Interviewer: The target is a cyclophilin-like fold protein from Enterobacteriaceae.

Target sequence: MLIKMTIGQRHYDIELEDNPTAKAFIQQLPLTLTMQELNGNEKFADLSHSLITHPIGPEIVHKGDLMLYGRQTLVLFYETFRTSYRYTPIGRVVAPVTLEDAIGHSSIEVNFLMIQPVNHQ

Starting minibinder: GSEELEKYALENFEEEDAEILIALGEKREEQGIDDPFLSPEFLEENGLKSIDAAHKYYAESDNEEEKDLAGGLRYLVASFRKKKAEAQ

Predicted starting complex, target first:
Amino acid sequence: MLIKMTIGQRHYDIELEDNPTAKAFIQQLPLTLTMQELNGNEKFADLSHSLITHPIGPEIVHKGDLMLYGRQTLVLFYETFRTSYRYTPIGRVVAPVTLEDAIGHSSIEVNFLMIQPVNHQ
Amino acid sequence: GSEELEKYALENFEEEDAEILIALGEKREEQGIDDPFLSPEFLEENGLKSIDAAHKYYAESDNEEEKDLAGGLRYLVASFRKKKAEAQ
Repeated sequence: MLIKMTIGQRHYDIELEDNPTAKAFIQQLPLTLTMQELNGNEKFADLSHSLITHPIGPEIVHKGDLMLYGRQTLVLFYETFRTSYRYTPIGRVVAPVTLEDAIGHSSIEVNFLMIQPVNHQ
Repeated sequence: GSEELEKYALENFEEEDAEILIALGEKREEQGIDDPFLSPEFLEENGLKSIDAAHKYYAESDNEEEKDLAGGLRYLVASFRKKKAEAQ
């Protein structure tokens, strides 16, 4: 399942994980967050509600990974690096090549939208 | 609970560090998490008198619950220190 992430004029598709946390996350969309910088490699923001979680130790996070830390901290990684921390996967940016150019090193506004299916269920 | 942690933090930590520690305790309590590693007794027994000391202690631990506290502290510290930098 795909959702859309928008940062300024740039649009990205996010491929969601098939897990309860990702399903709970999409129920909060549409969502606009001011995401803050950490360490030059990730952006984060607290969601207004805690989500169900199942943390894993990924050992390496990749550019474009979207994950939950704890029960409410949404994290977007824009570099690939090794970590000892545990996260619950939510999704990943499909084509992350220009992601770091869109993000920069300051706080950013990030919009998440469901990609709506045609109204024929 | 977080009331005991708040009193301990205000009495034993510098003002900014106390605010960060209190925020962590409140956040964990709101999530229904009871952290023995965040208690006044644990902090005092291990000589953890600053957020930087606590973060280092938790981050270097083999204990996943302590590492979880270290992880949470990263985000709170970043938020508080960003506010301070912007005020300058």

Designer: Every binding outcome here is computed from a predicted structure, and nothing is measured.

Interviewer: The first round makes the binder substitution R74I. What happens?

Designer: The design ranks worse. Binder Arg74, in helix 5, lies against target Leu38 and Tyr85 and hydrogen bonds to target Tyr87. Isoleucine keeps the packing but cannot make that bond. New polar contacts elsewhere apparently do not compensate, so the starting design remains the parent.

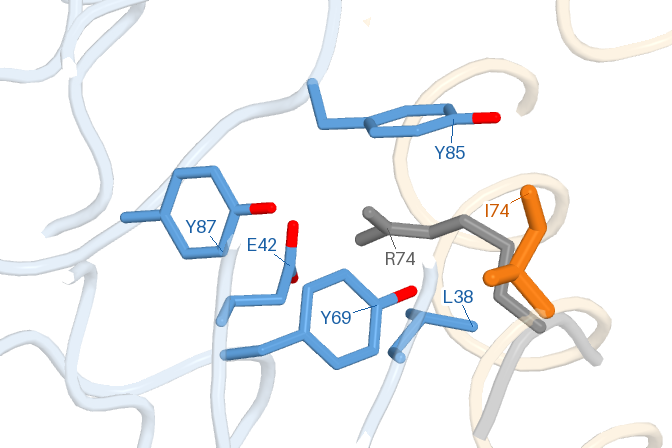
R74I near target Leu38, Tyr85 and Tyr87, with the old side chain gray, the new one orange and target residues blue. In every panel, a dashed line is a polar contact in that particular model; some don't hold up in repeat predictions, and the text doesn't count them.

Interviewer: What about Q31N, A70L and Y75L together?

Designer: The predicted effect is strongly negative, with no reliable placement of the binder. In the parent, Tyr75 of helix 5 nestles among target Leu38, Phe44, Tyr69, Thr73 and Val75, and hydrogen bonds to target Glu42 and Tyr87. Leucine lacks both the ring and the hydroxyl, making it a likely cause, though the other substitutions may contribute.

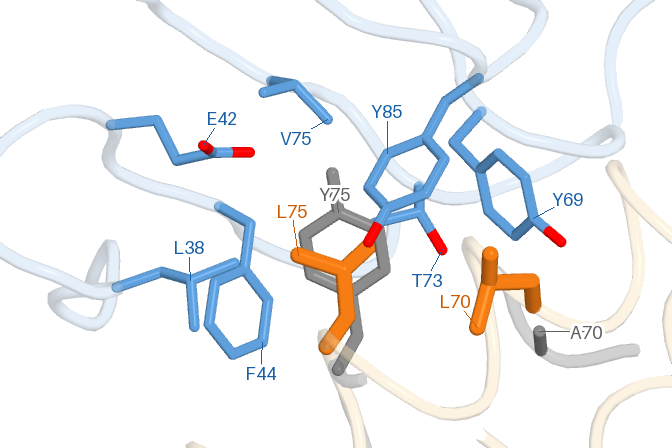
Y75L and A70L, with target Leu38, Glu42, Phe44, Tyr69 and Tyr85.

Interviewer: How does G71E fare, also in helix 5?

Designer: It is predicted to bind worse. Binder Gly71 only grazes target Tyr69 and Tyr85, whereas glutamate packs against both and hydrogen bonds to target Tyr87. However, binder Arg74 loses its own bond to that tyrosine, and binder Gln31 and Ile33 lose contacts too. Filling this space with an acid may disturb more than it adds.

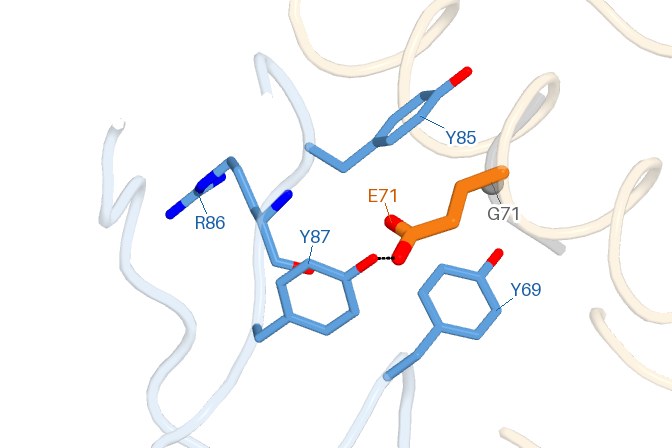
G71E among target Tyr69, Tyr85, Arg86 and Tyr87.

Interviewer: And G72L with A78H?

Designer: That pair ranks far worse, and its docking is uncertain. The parent's Gly72 sits close to target Tyr69, and its Ala78 rests on target Phe44. Larger side chains could hold helix 5 away from the surface, but I cannot separate their effects.

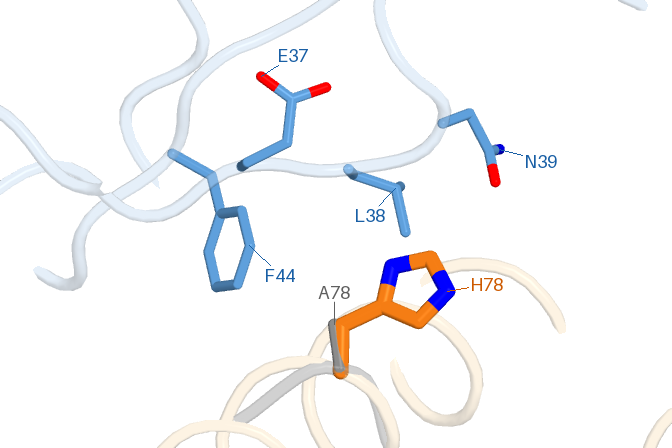
A78H overlaid on the parent's pose, near target Leu38 and Phe44.

Interviewer: What does K67M do in combination with R74I?

Designer: The variant is expected to be a much weaker binder, without a dependable pose. R74I alone does less harm on the same parent, which implicates K67M, at least in this pairing. Binder Lys67 only brushes target Tyr69 and Tyr85, so its contacts do not explain the drop.

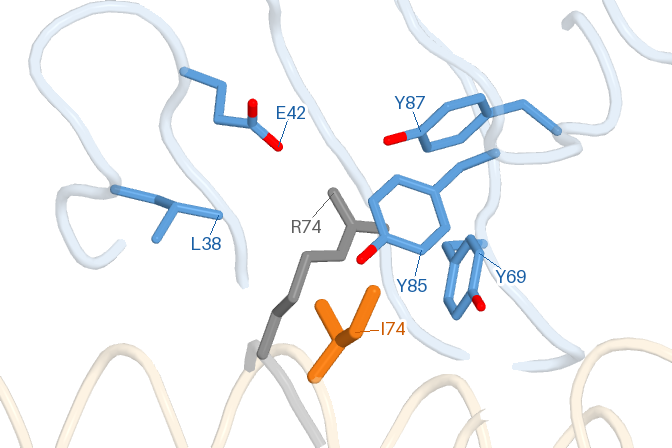
R74I in the double variant, beside target Leu38, Tyr85 and Tyr87.

Interviewer: What comes of D68L?

Designer: The ranking is essentially unchanged, and the parent stays. Binder Asp68, in helix 5, hydrogen bonds to target Tyr69 through both backbone and side chain. Leucine keeps the backbone bond and replaces the other with packing, which looks like an even trade against a tyrosine.

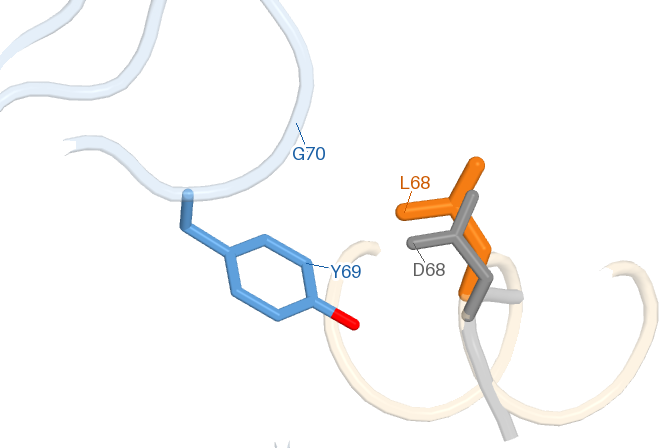
D68L beside target Tyr69 and Gly70.

Interviewer: How about Q31E, in helix 2?

Designer: The modelled interface improves. Binder Gln31 hydrogen bonds to target Arg71 and Gln72. Glutamate still packs against that arginine and now accepts a hydrogen bond from its backbone, and a negative charge plausibly suits this neighbour. Elsewhere, binder Glu64 and Asp68 gain salt bridges to target Arg86, and the backbone of binder Gly72 bonds to target Tyr69. Q31E is carried forward.

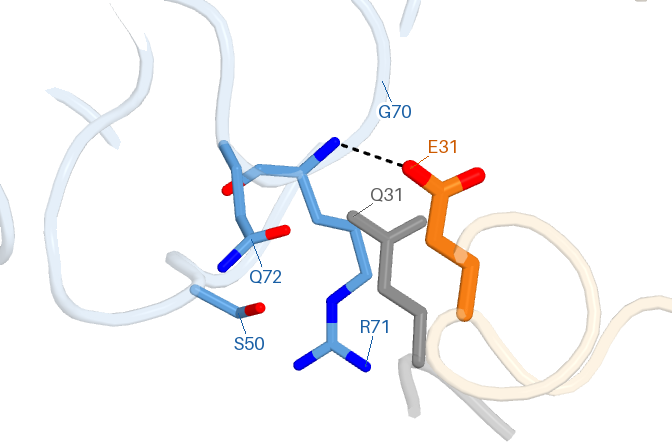
Q31E with target Ser50, Gly70, Arg71 and Gln72.

Interviewer: On that parent, what do E31S and R74W give?

Designer: A far worse ranking, and no trustworthy binding arrangement. Serine gives up the reach and charge of binder Glu31 beside target Arg71. Tryptophan puts a rigid ring where binder Arg74 bonds to target Tyr87. Either could be responsible.

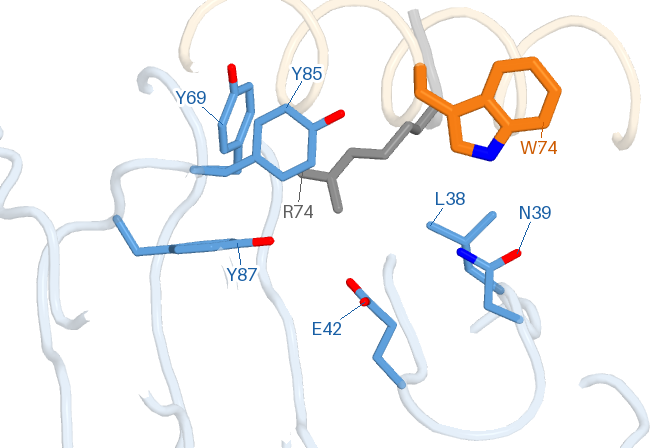
R74W overlaid on the parent's pose, with target Leu38, Glu42, Tyr85 and Tyr87.

Interviewer: What is the effect of A53E, in helix 4?

Designer: The predicted effect is negative. Neither residue makes a lasting contact with the target, although binder Tyr75 loses its packing against target Glu42. The cause may be indirect, and the contacts leave it unclear.

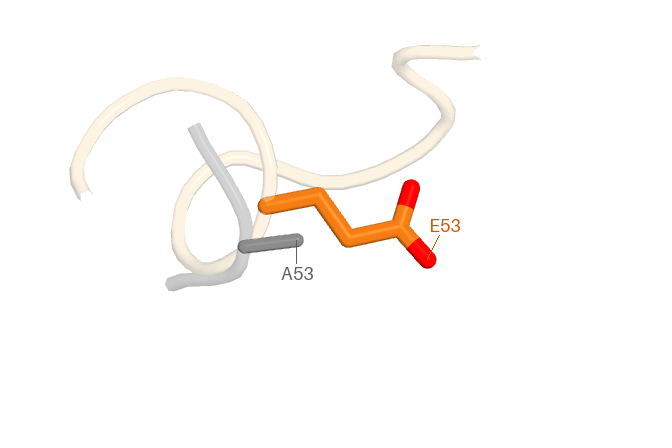
A53E, with no target residue near enough to draw.

Interviewer: Suppose E30D, E31I and K82N come together?

Designer: The modelled interface deteriorates. Binder Asp30 gains hydrogen bonds to target Ser50 and Arg71, but isoleucine loses the hold that binder Glu31 has on that arginine. In helix 5, the shorter Asn82 only skims target Gln36, where lysine packs. The losses seem to outweigh the gains.

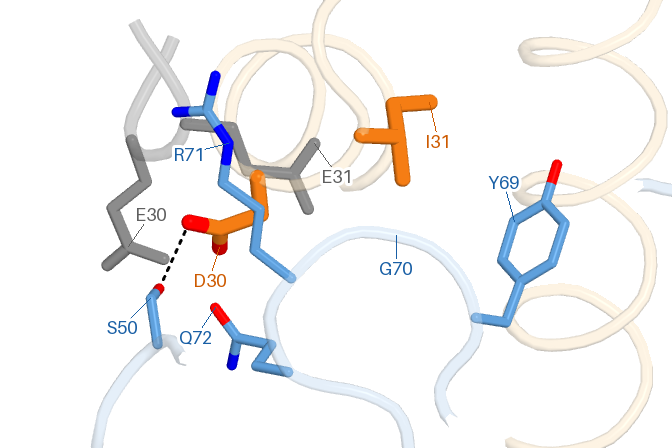
E30D and E31I near target Ser50, Arg71 and Gln72, with the parent overlaid on the new pose.

Interviewer: And K27N, R74V and Y75V?

Designer: This design is predicted to bind far worse, and no convincing complex emerges. In the parent, Lys27 of helix 2 forms a salt bridge with target Asp46, while Arg74 and Tyr75 both bond to target Tyr87. Asparagine has no charge and valine side chains cannot hydrogen bond, so all three substitutions are suspects.

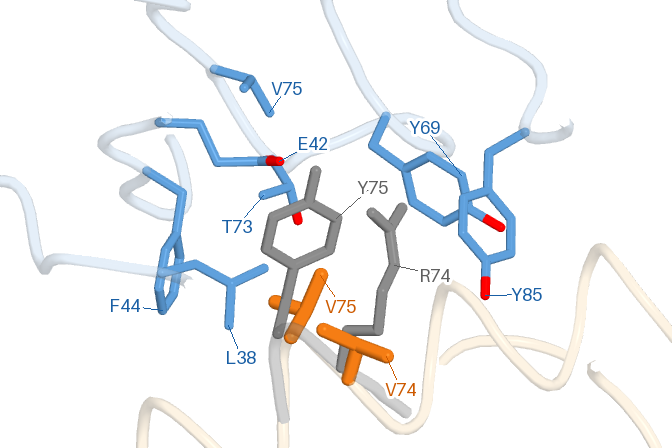
Y75V and R74V overlaid on the parent's pose, with target Leu38, Phe44, Tyr69 and Tyr85.

Interviewer: Where does Y8F with G71M land?

Designer: It ranks much worse. Binder position 8, in helix 1, has no consistent target contact either way. Binder Met71 lies against target Tyr69 and Tyr85, but binder Arg74 loses its bond to target Tyr87, as it does with G71E. A long side chain here may crowd the arginine, though I cannot exclude an effect of Y8F.

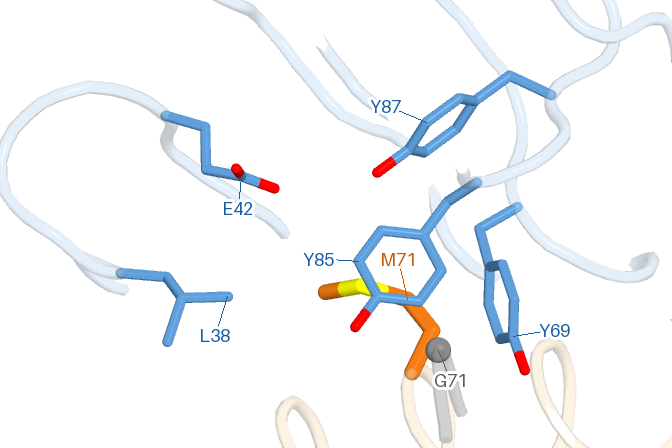
G71M among target Tyr69, Tyr85 and Tyr87.

Interviewer: What follows from G71N with S79R?

Designer: The result is expected to be a stronger binder. Binder Asn71 packs against target Tyr69 and Tyr85 and bonds to target Tyr87. Being shorter than glutamate or methionine, it may leave room for binder Arg74, which keeps its bond. Further along helix 5, Arg79 replaces a serine that hardly reaches the target and forms a salt bridge with target Asp46. Either could drive the gain, and both join Q31E in the parent.

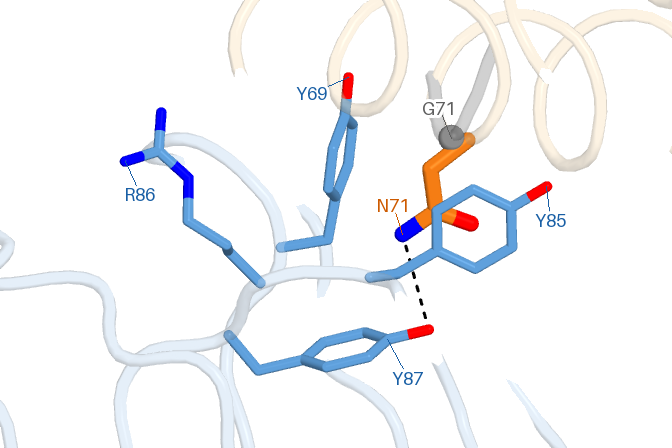
G71N with target Tyr69, Tyr85, Arg86 and Tyr87.

Interviewer: How do E45K, E66Q and L76A fare?

Designer: Their predicted effect is positive, and all three are kept. None of these positions, 45 in helix 3 or 66 and 76 in helix 5, touches the target consistently before or after. Yet binder Arg28 gains a hydrogen bond to target Tyr69, and binder Glu31 gains one to the backbone of target Gln72, while binder Asp68 loses its salt bridge. The helices may settle differently, but the contacts do not show which substitution matters.

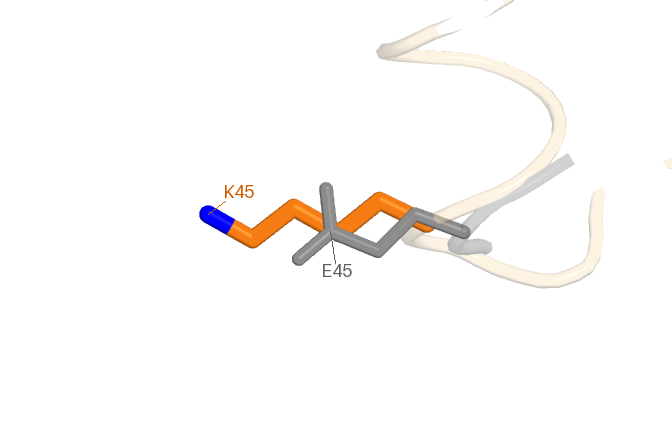
E45K, with no target residue within drawing range.

Interviewer: What does R28P do to this parent?

Designer: It makes for a weaker predicted binder. Proline cannot replace the bond from binder Arg28 to target Tyr69, and binder Glu31 loses its grip on target Arg71. Proline also lacks the backbone hydrogen that a helix uses, so it may distort helix 2.

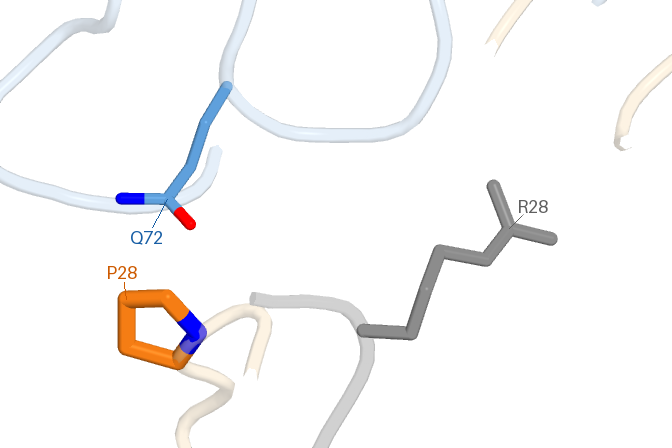
R28P near target Gln72, with the parent overlaid on the new pose.

Interviewer: What about K27Y, E31Q and R79M?

Designer: The modelled interface deteriorates sharply. Binder Lys27 and Arg79 both form salt bridges with target Asp46, and both bridges disappear. Tyrosine still touches target Gln72 and Thr73, methionine rests on target Phe44, and glutamine stays against target Arg71. Neutral contacts seem a poor replacement for charged ones here, although no single substitution is isolated.

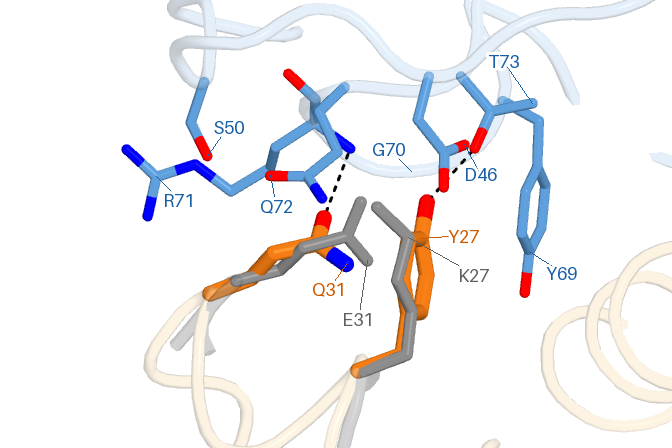
E31Q and K27Y with target Asp46, Arg71, Gln72 and Thr73.

Interviewer: And G72M paired with R74V?

Designer: That ranks far worse. Binder Arg74 in this parent has a salt bridge to target Glu42 as well as contacts with target Leu38, Tyr85 and Tyr87, and valine keeps only the leucine contact. Methionine packs against target Tyr69 but loses the backbone bond that binder Gly72 makes to it. Helix 2 sheds hydrogen bonds as well.

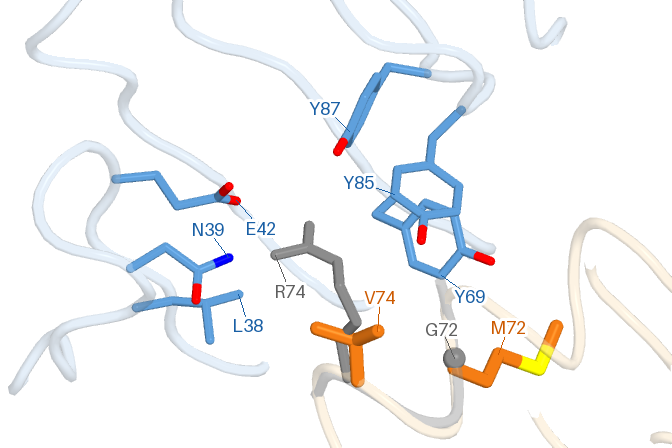
R74V and G72M near target Leu38, Glu42, Tyr69 and Tyr87.

Interviewer: What happens with G72D alone?

Designer: The predicted effect is large and negative. Aspartate keeps the backbone bond to target Tyr69 and adds packing and a side-chain bond. However, binder Lys27, Arg28 and Glu31 each lose a hydrogen bond to the target. I infer that a side chain here interferes with how helices 2 and 5 sit around that tyrosine, which also fits the leucine and methionine variants.

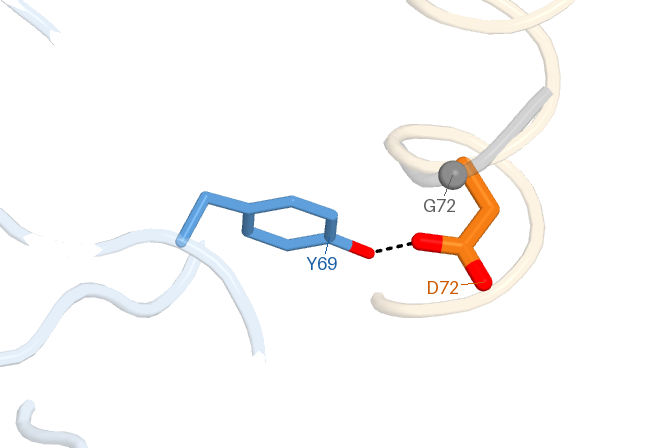
G72D beside target Tyr69.

Interviewer: Which design ranks best overall?

Designer: The one carrying Q31E, E45K, E66Q, G71N, L76A and S79R. It is predicted to bind far better than the start, and its interface is modelled with confidence.

Its sequence: GSEELEKYALENFEEEDAEILIALGEKREEEGIDDPFLSPEFLEKNGLKSIDAAHKYYAESDNEEQKDLANGLRYAVARFRKKKAEAQ

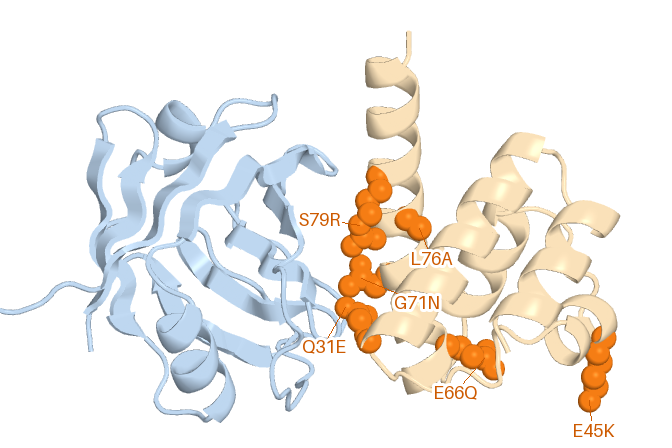
The whole final complex, with the target pale blue, the binder pale orange and side chains that differ from the start as orange spheres.

Interviewer: So what does this target want from a binder?

Designer: The predictions favor a helix 5 that combines packing with polar bonds. Binder Tyr75 covers the patch around target Leu38 and Phe44, and together with binder Arg74 it engages target Glu42 and Tyr87. A compact, neutral Asn71 fits alongside them. Binder position 72 is best left as glycine, and position 78 probably as alanine, while position 68 accepts aspartate or leucine.

Around that core, they favor matched charges: binder Lys27 and Arg79 toward target Asp46, and binder Glu31 at the target's Arg71 loop, with binder Arg28 bonding to target Tyr69. They disfavor proline at binder position 28, long side chains at 71, hydrophobic replacements at 74 and smaller aliphatic residues at 75, though several of these lessons rest on combined substitutions. An added contact tends not to help the predicted binding when it costs existing hydrogen bonds.